A valine on a loop of the large ribosomal subunit protein uL23 lay at the heart of the site considered here, with an antibody fragment, a nanobody, gathered around both its side chain and its backbone. Proline and isoleucine residues of the target extended the nonpolar surface, and charged residues bordered it.

Target sequence: MDPYDIILHPYVTEKTMRMIEENNALQFVVRMDANKKMIKEAVEKIFNVKVEKVNTRITKKGKIAVVKLTPEYKAEDIGMRIGIF

Starting nanobody: EVQLLESGGGLVQPGGSLRLSCAASGFTFSSHDMYWVRQAPGKGPEWVSTIFKGSGSTYYADSVKGRFTISRDNSKNTLYLQMNSLRAEDTAVYYCAKFEKDREYPMFLYRGQGTLVTVSS

Computed backbone of the complex, before any changes:
């Protein structure tokens, strides 16, 4: 499955923006059928980072993934690459 | 071709109000989450606000919460930002934006040309 089809778009709210700085984590809307391993691999390939862990939840907006990076990578750098900073 | 055209910027005194508009074309506006970002002189971009597609849930940066209101009119393909109680630190170029993909960049924030807001005595 193409990683760009697994990760649909960032989930950007005031809480998720604070999480970038405070928790070294980003949130994405992902395909409903994606599991944590698929999401981890997709994020690592798209952004060239290492993921420490993935948590998911189901919402009215769809499946939301919280993706924490390993310490040598900064979620803030991903935010700058995609243009939200 | 995607186009975002911001308007409504200008010079305003502290405490004043402005309403920004963004005319969108070249995509199905109602199917996209929309954003405002701003860039103050000599600074990097700063996320300001999000409005989701569908019911239009809204979110704001802490620096503007309670003062700014994002809205959209899908029938007119237009995004708005109502800015009240303006402060000098709100001085920036304001950009209407959406996430986009292309063959080279799988996820990036596409923004218009911007509209300048200056808050000064």
């Amino acid at each position: 499955m193409d990683p760009y089809d697994i990760i649909l778009h960032p989930y950007v709210t005031e809480k998720t923006m604070r999480m970038i700085e405070e928790n070294n984590a980003l949130q994405f809307v992902v395909r409903m059928d994606a599991n944590k391993k698929m999401i981890k691999e997709a994020v690592e390939k798209i952004f060239n980072v290492k993921v420490e862990k993935v948590n998911t939840r189901i919402t009215k907006k769809g499946k939301i993934a919280v993706v924490k990076l390993t310490p040598e990578y900064k979620a803030e750098d991903i935010g700058m690459r995609i243009g939200i900073f | 071709e995607v186009q975002l055209l911001e308007s409504g910027g200008g010079l305003v005194q502290p405490g004043g109000s402005l309403r920004l508009s963004c005319a969108a074309s070249g995509f199905t506006f109602s199917s996209h989450d929309m954003y405002w970002v701003r860039q103050a002189p000599g600074k990097g971009p700063e996320w300001v606000s999000t409005i989701f597609k569908g019911s239009g849930s809204t979110y704001y940066a802490d620096s503007v919460k309670g003062r700014f209101t994002i809205s959209r009119d899908n029938s007119k393909n237009t995004l708005y930002l109502q800015m009240n109680s303006l402060r000098a630190e709100d001085t920036a170029v304001y950009y209407c934006a959406k996430f986009e993909k292309d063959r080279e960049y799988p996820m990036f924030l596409y923004r218009g040309q911007g509209t300048l807001v200056t808050v000064s005595s």

Every structure and every verdict on binding below was computed, and none was measured. Numbering runs sequentially along each chain and follows no antibody convention. Each candidate carried one mutation and was compared with the working design, the best so far, which at first was the starting nanobody.

The first candidate had arginine in place of Tyr59, a CDR2 residue that rested against the target's Thr13 and Glu14. It was predicted to bind worse. No reliable arrangement of the complex emerged, so the cause was uncertain, but a flexible cation may have been a poor substitute for a flat ring, even beside a glutamate.

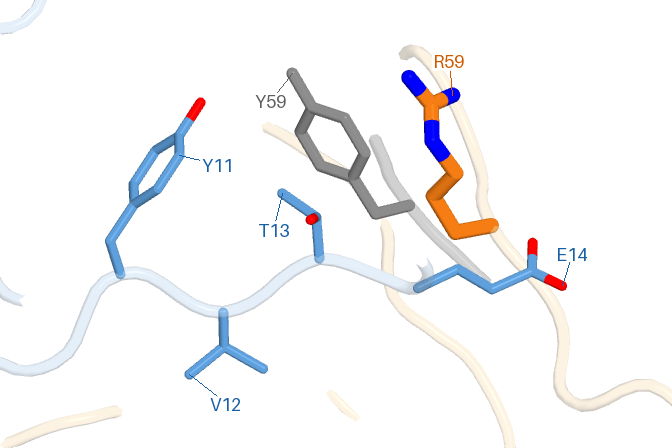
Arginine (orange) in place of the binder's Tyr59 (gray), with target residues Tyr11 through Glu14 in blue. Throughout, dashed lines are the polar contacts of just the one model drawn; the discussion ignores those that don't recur across predictions.

Also in CDR2, tyrosine was tried in place of Phe52, whose ring lay against the target's Tyr11, Thr13 and Lys61. Predicted binding was far worse, and the nanobody could not be placed with confidence. The added hydroxyl may have been hard to accommodate there.

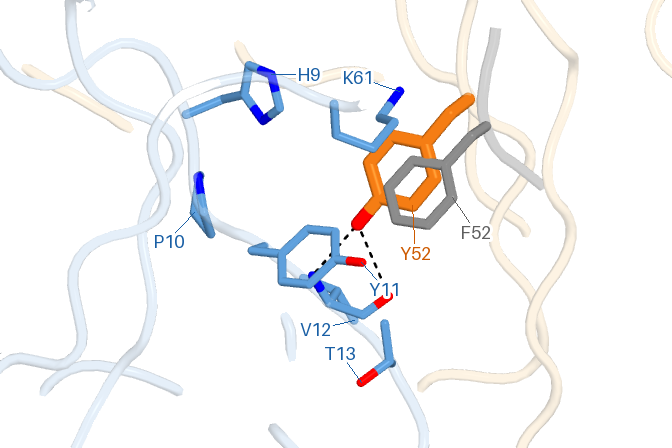
Tyrosine in place of Phe52, shown with the target's His9 through Thr13 and Lys61.

Serine in place of Lys53 altered the neighboring residue, which only grazed the target's Lys61. This candidate was predicted to bind better and became the working design. Serine made equally faint contact, so the benefit plausibly came from removing a positive charge near another lysine.

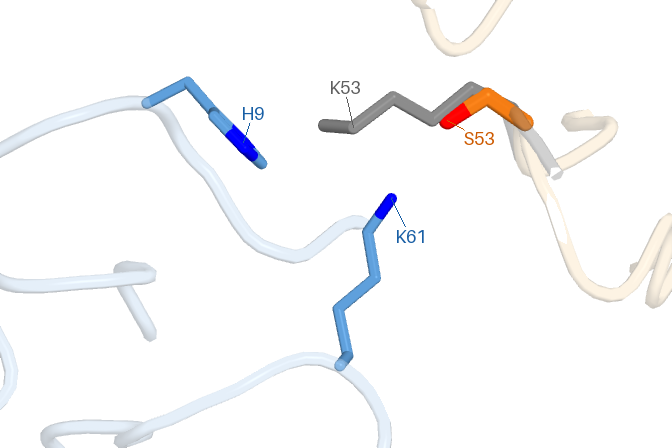
Serine in place of Lys53, with the target's His9 and Lys61.

In CDR3, glycine was put in place of Pro106, which leaned on the target's Tyr4 and Ile46. The model indicated better binding, and the mutation joined Ser53 in the working design. Glycine merely brushed Tyr4, but the binder's Lys101 now settled against that ring, while its Met107 lost contact with the target's Phe28. Freed from proline's constraint, the loop may have found a more comfortable fit.

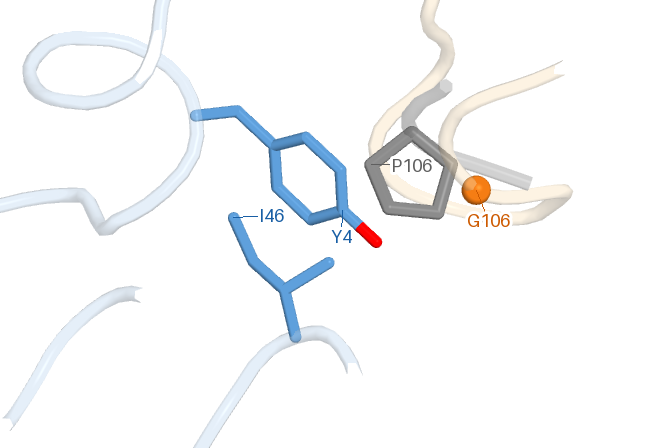
Glycine in place of Pro106, with the target's Tyr4 and Ile46.

The next candidate carried glutamate in place of Arg103, a CDR3 residue that formed a salt bridge with the target's Asp2 and lay against its Tyr4. It was expected to bind far worse. The glutamate kept no lasting contact with the target, probably because charge reversal had turned attraction to Asp2 into repulsion.

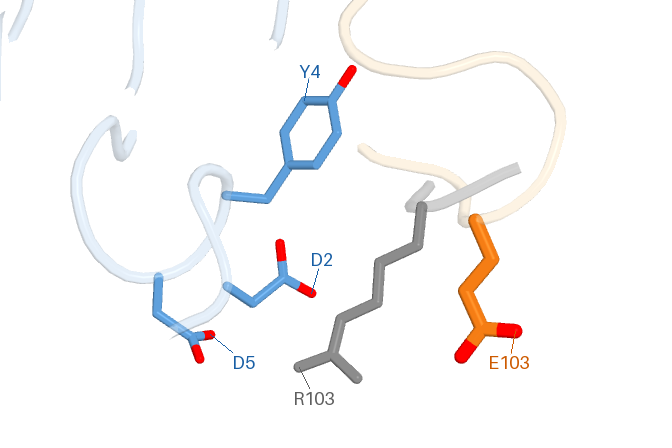
Glutamate in place of Arg103, with the target's Asp2, Tyr4 and Asp5.

Tyrosine in place of Phe52 was then tested in the updated working design, where the phenylalanine touched the target's Tyr11 and Lys61. Once again the prediction was for far worse binding. The tyrosine kept those contacts and added a hydrogen bond to the backbone of the target's central valine, Val12, so the contacts did not explain the result. Stripping water from the hydroxyl may have cost more than the bond repaid.

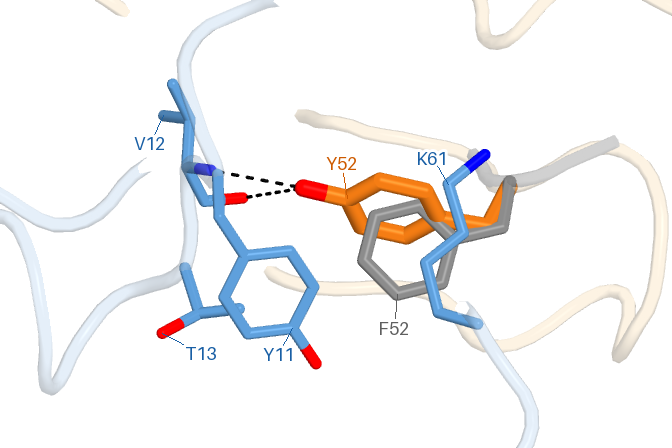
Tyrosine in place of Phe52, with the target's Tyr11, Val12, Thr13 and Lys61.

Arginine in place of Phe99 changed a CDR3 residue that covered the target's Pro10, Val12, Ile82 and Ile84. This candidate was predicted to bind far worse. It yielded no dependable model of the complex, though a charge would presumably be costly to bury among such nonpolar side chains.

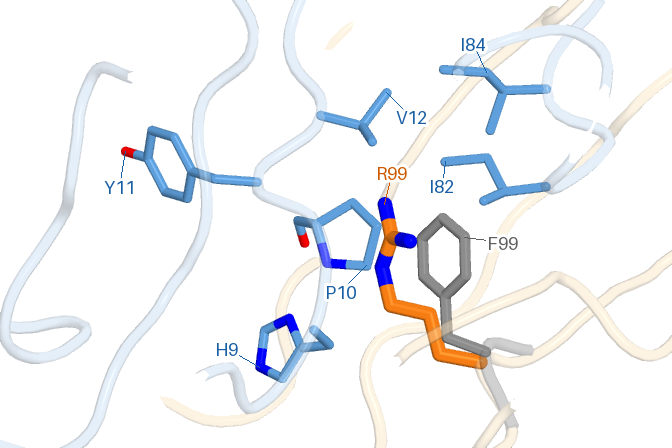
Arginine in place of Phe99, laid onto the working design's pose, with target residues including Pro10, Val12, Ile82 and Ile84.

Nearby, tryptophan was put in place of Lys101, which lay along the target's Tyr4 and hydrogen-bonded to the backbone of Tyr4, Ile7 and Leu8. Computed binding was far worse, with no well-defined docking geometry. A lysine's ammonium tip can serve several carbonyl oxygens at once, an arrangement that a bulky indole probably could not reproduce.

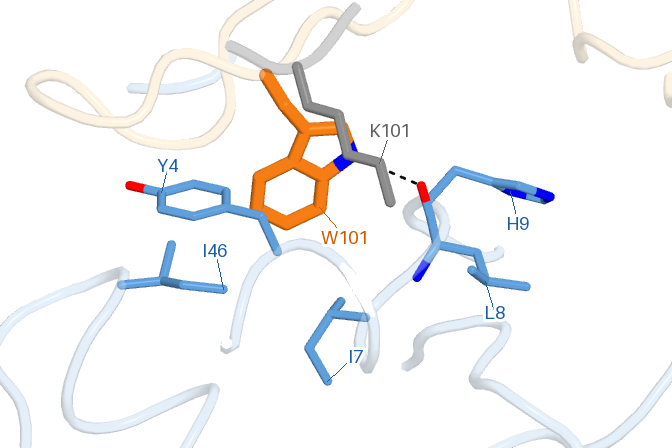
Tryptophan in place of Lys101, with the target's Tyr4, Ile7, Leu8, His9 and Ile46.

Another candidate had leucine in place of Thr50, a CDR2 residue hydrogen-bonded to the backbone of the target's Val12. It fared far worse in predicted binding. Leucine could not make the bond and only skimmed Val12 and Thr13. The target's Glu14 also lost its contact with the binder's Tyr59 and its salt bridge with Lys65, and came close to the binder's like-charged Asp62. A new backbone hydrogen bond from Asp62 to Glu14, and contact between the binder's Phe108 and the target's Ile82, apparently did not compensate.

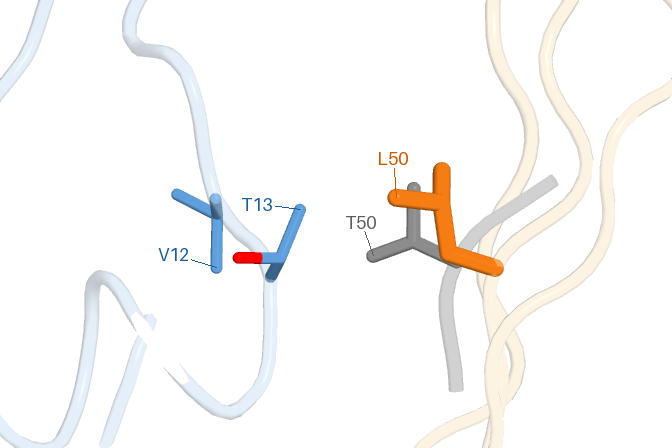
Leucine in place of Thr50, with the target's Val12 and Thr13.

In CDR1, methionine was tried in place of Tyr35, which pressed against the target's Val12. Predicted binding was essentially unchanged, and the working design kept its tyrosine. Methionine preserved the contact, while the binder's Phe99 gained one with the target's His9. Nonpolar contact seemed to matter more here than the ring or its hydroxyl.

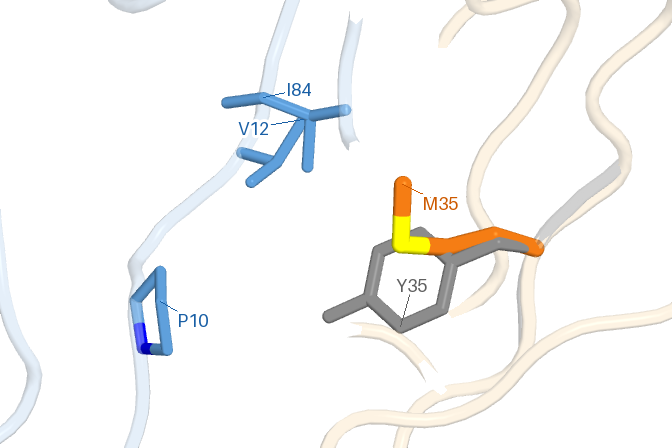
Methionine in place of Tyr35, with the target's Pro10, Val12 and Ile84.

Asparagine in place of Tyr59 revisited the CDR2 ring that lay over the target's Thr13 and Glu14. The candidate was predicted to bind far worse. Asparagine still touched Thr13, but traded packing against Glu14 for a hydrogen bond to its backbone. Elsewhere, the binder's Asp62 came near the like-charged Glu14, and its Phe108 met the target's Ile82. Together with the arginine result, this suggested that the broad aromatic face was what suited the position.

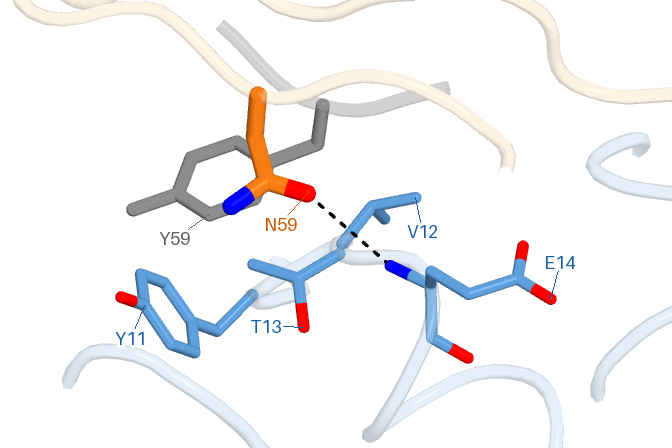
Asparagine in place of Tyr59, with the target's Tyr11 through Glu14.

Next came isoleucine in place of Phe99, the CDR3 ring spanning the target's Pro10, Val12, Ile82 and Ile84. Far worse binding was predicted. Isoleucine reached only Pro10, which implied that nonpolar character was not enough without the ring's size and shape.

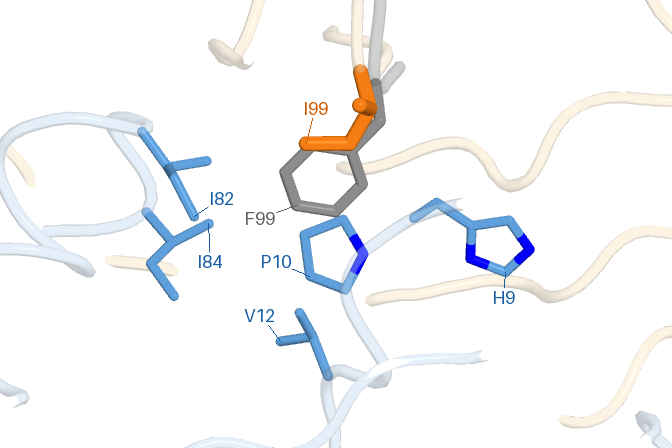
Isoleucine in place of Phe99, with the target's His9, Pro10, Val12, Ile82 and Ile84.

Glycine in place of Asp33 changed a CDR1 residue that formed a salt bridge with the target's Lys61. In the prediction, this candidate bound far worse. Glycine made no persistent contact, and the missing charge pair was the likeliest cause, although a looser loop could have contributed.

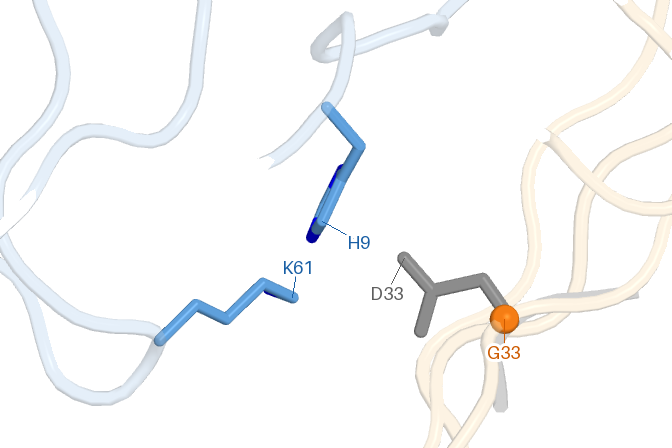
Glycine in place of Asp33, with the target's His9 and Lys61.

Back in CDR3, glutamine was put in place of Met107, which nestled against the target's Ile7 and Pro10. Modelled binding was far worse, and the complex was too uncertain for its contacts to be read. Because the two side chains are similar in length, the amide's polarity was the probable liability.

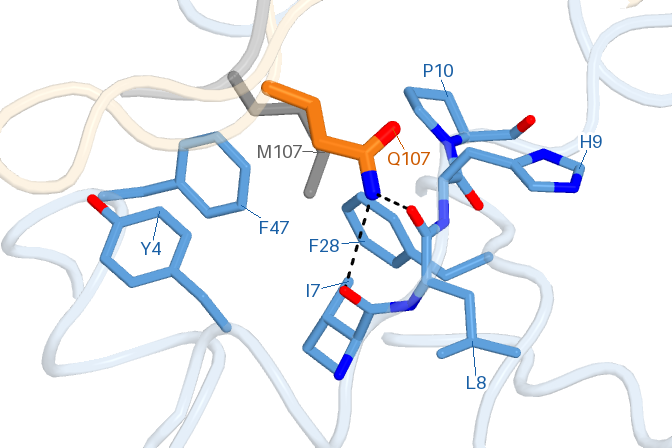
Glutamine in place of Met107, with target residues including Ile7, His9, Pro10 and Phe28.

A further candidate had threonine in place of Phe99, over the target's patch of Pro10, Val12, Ile82 and Ile84. It was expected to bind far worse, and no trustworthy pose was obtained. Like arginine and isoleucine, threonine lacked the broad nonpolar ring that this patch appeared to favor.

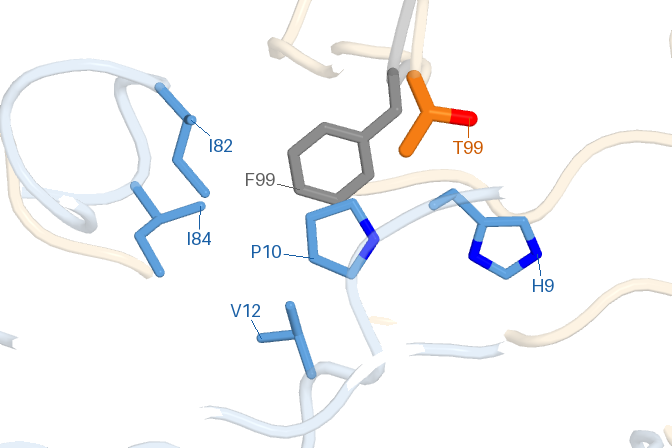
Threonine in place of Phe99, superimposed on the working design's pose, with target residues including Pro10, Val12, Ile82 and Ile84.

Phenylalanine in place of Thr50 altered the CDR2 hydrogen-bond partner of the target's Val12 backbone. The computed outcome was far worse binding, with the nanobody's position left unresolved. As with leucine, the likely reasons were the loss of the hydroxyl and the added bulk, and the two could not be separated.

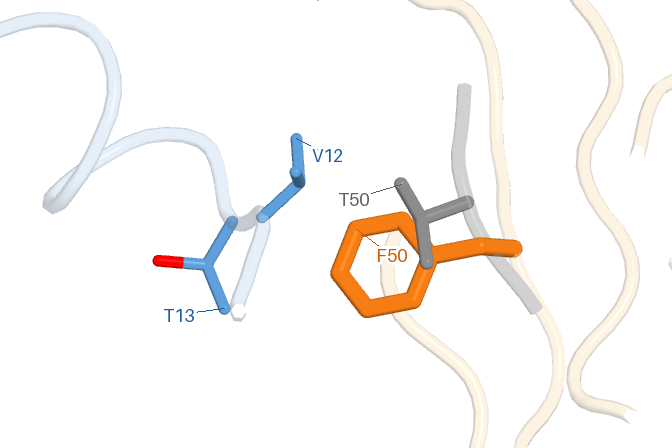
Phenylalanine in place of Thr50, with the target's Val12 and Thr13.

The best design overall carried serine in place of Lys53 and glycine in place of Pro106. It was predicted to bind far better than the starting nanobody. Its interface was modelled with moderate confidence, and in that model Ser53 formed a hydrogen bond with the target's Lys61.

Final nanobody: EVQLLESGGGLVQPGGSLRLSCAASGFTFSSHDMYWVRQAPGKGPEWVSTIFSGSGSTYYADSVKGRFTISRDNSKNTLYLQMNSLRAEDTAVYYCAKFEKDREYGMFLYRGQGTLVTVSS

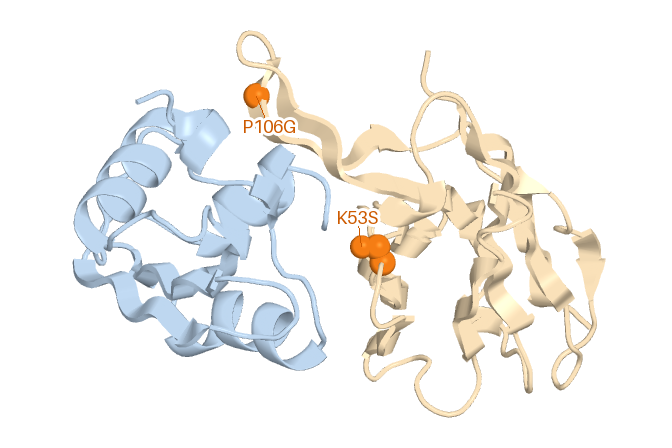
The whole final complex, with the target pale blue, the binder pale orange and the changed positions, 53 and 106, as orange spheres.

For this face of uL23, the predictions favored a binder with a closely fitted nonpolar core. That meant phenylalanine at position 99 across the target's Pro10, Val12, Ile82 and Ile84, phenylalanine at 52 against Tyr11 and Lys61, tyrosine at 59 over Thr13 and Glu14, and methionine at 107 beside Ile7 and Pro10. Position 35 accepted either tyrosine or methionine. The target's backbone was best served by a small hydroxyl-bearing threonine at 50 and a slender lysine at 101, and its Lys61 and Asp2 by opposite charges, aspartate at 33 and arginine at 103. The binder's Pro45, Trp47, Asp62, Lys65 and Leu109 also made contacts but were never varied.

Serine was preferred to lysine at 53, near the target's Lys61, and glycine to proline at 106. The predictions weighed against extra polarity at 52, 99 or 107, smaller side chains at 59 or 99, bulky nonpolar ones at 50 or 101, and removal or reversal of the paired charges. Even a new hydrogen bond to the target's backbone, as at 52 and 59, was no assurance of better predicted binding.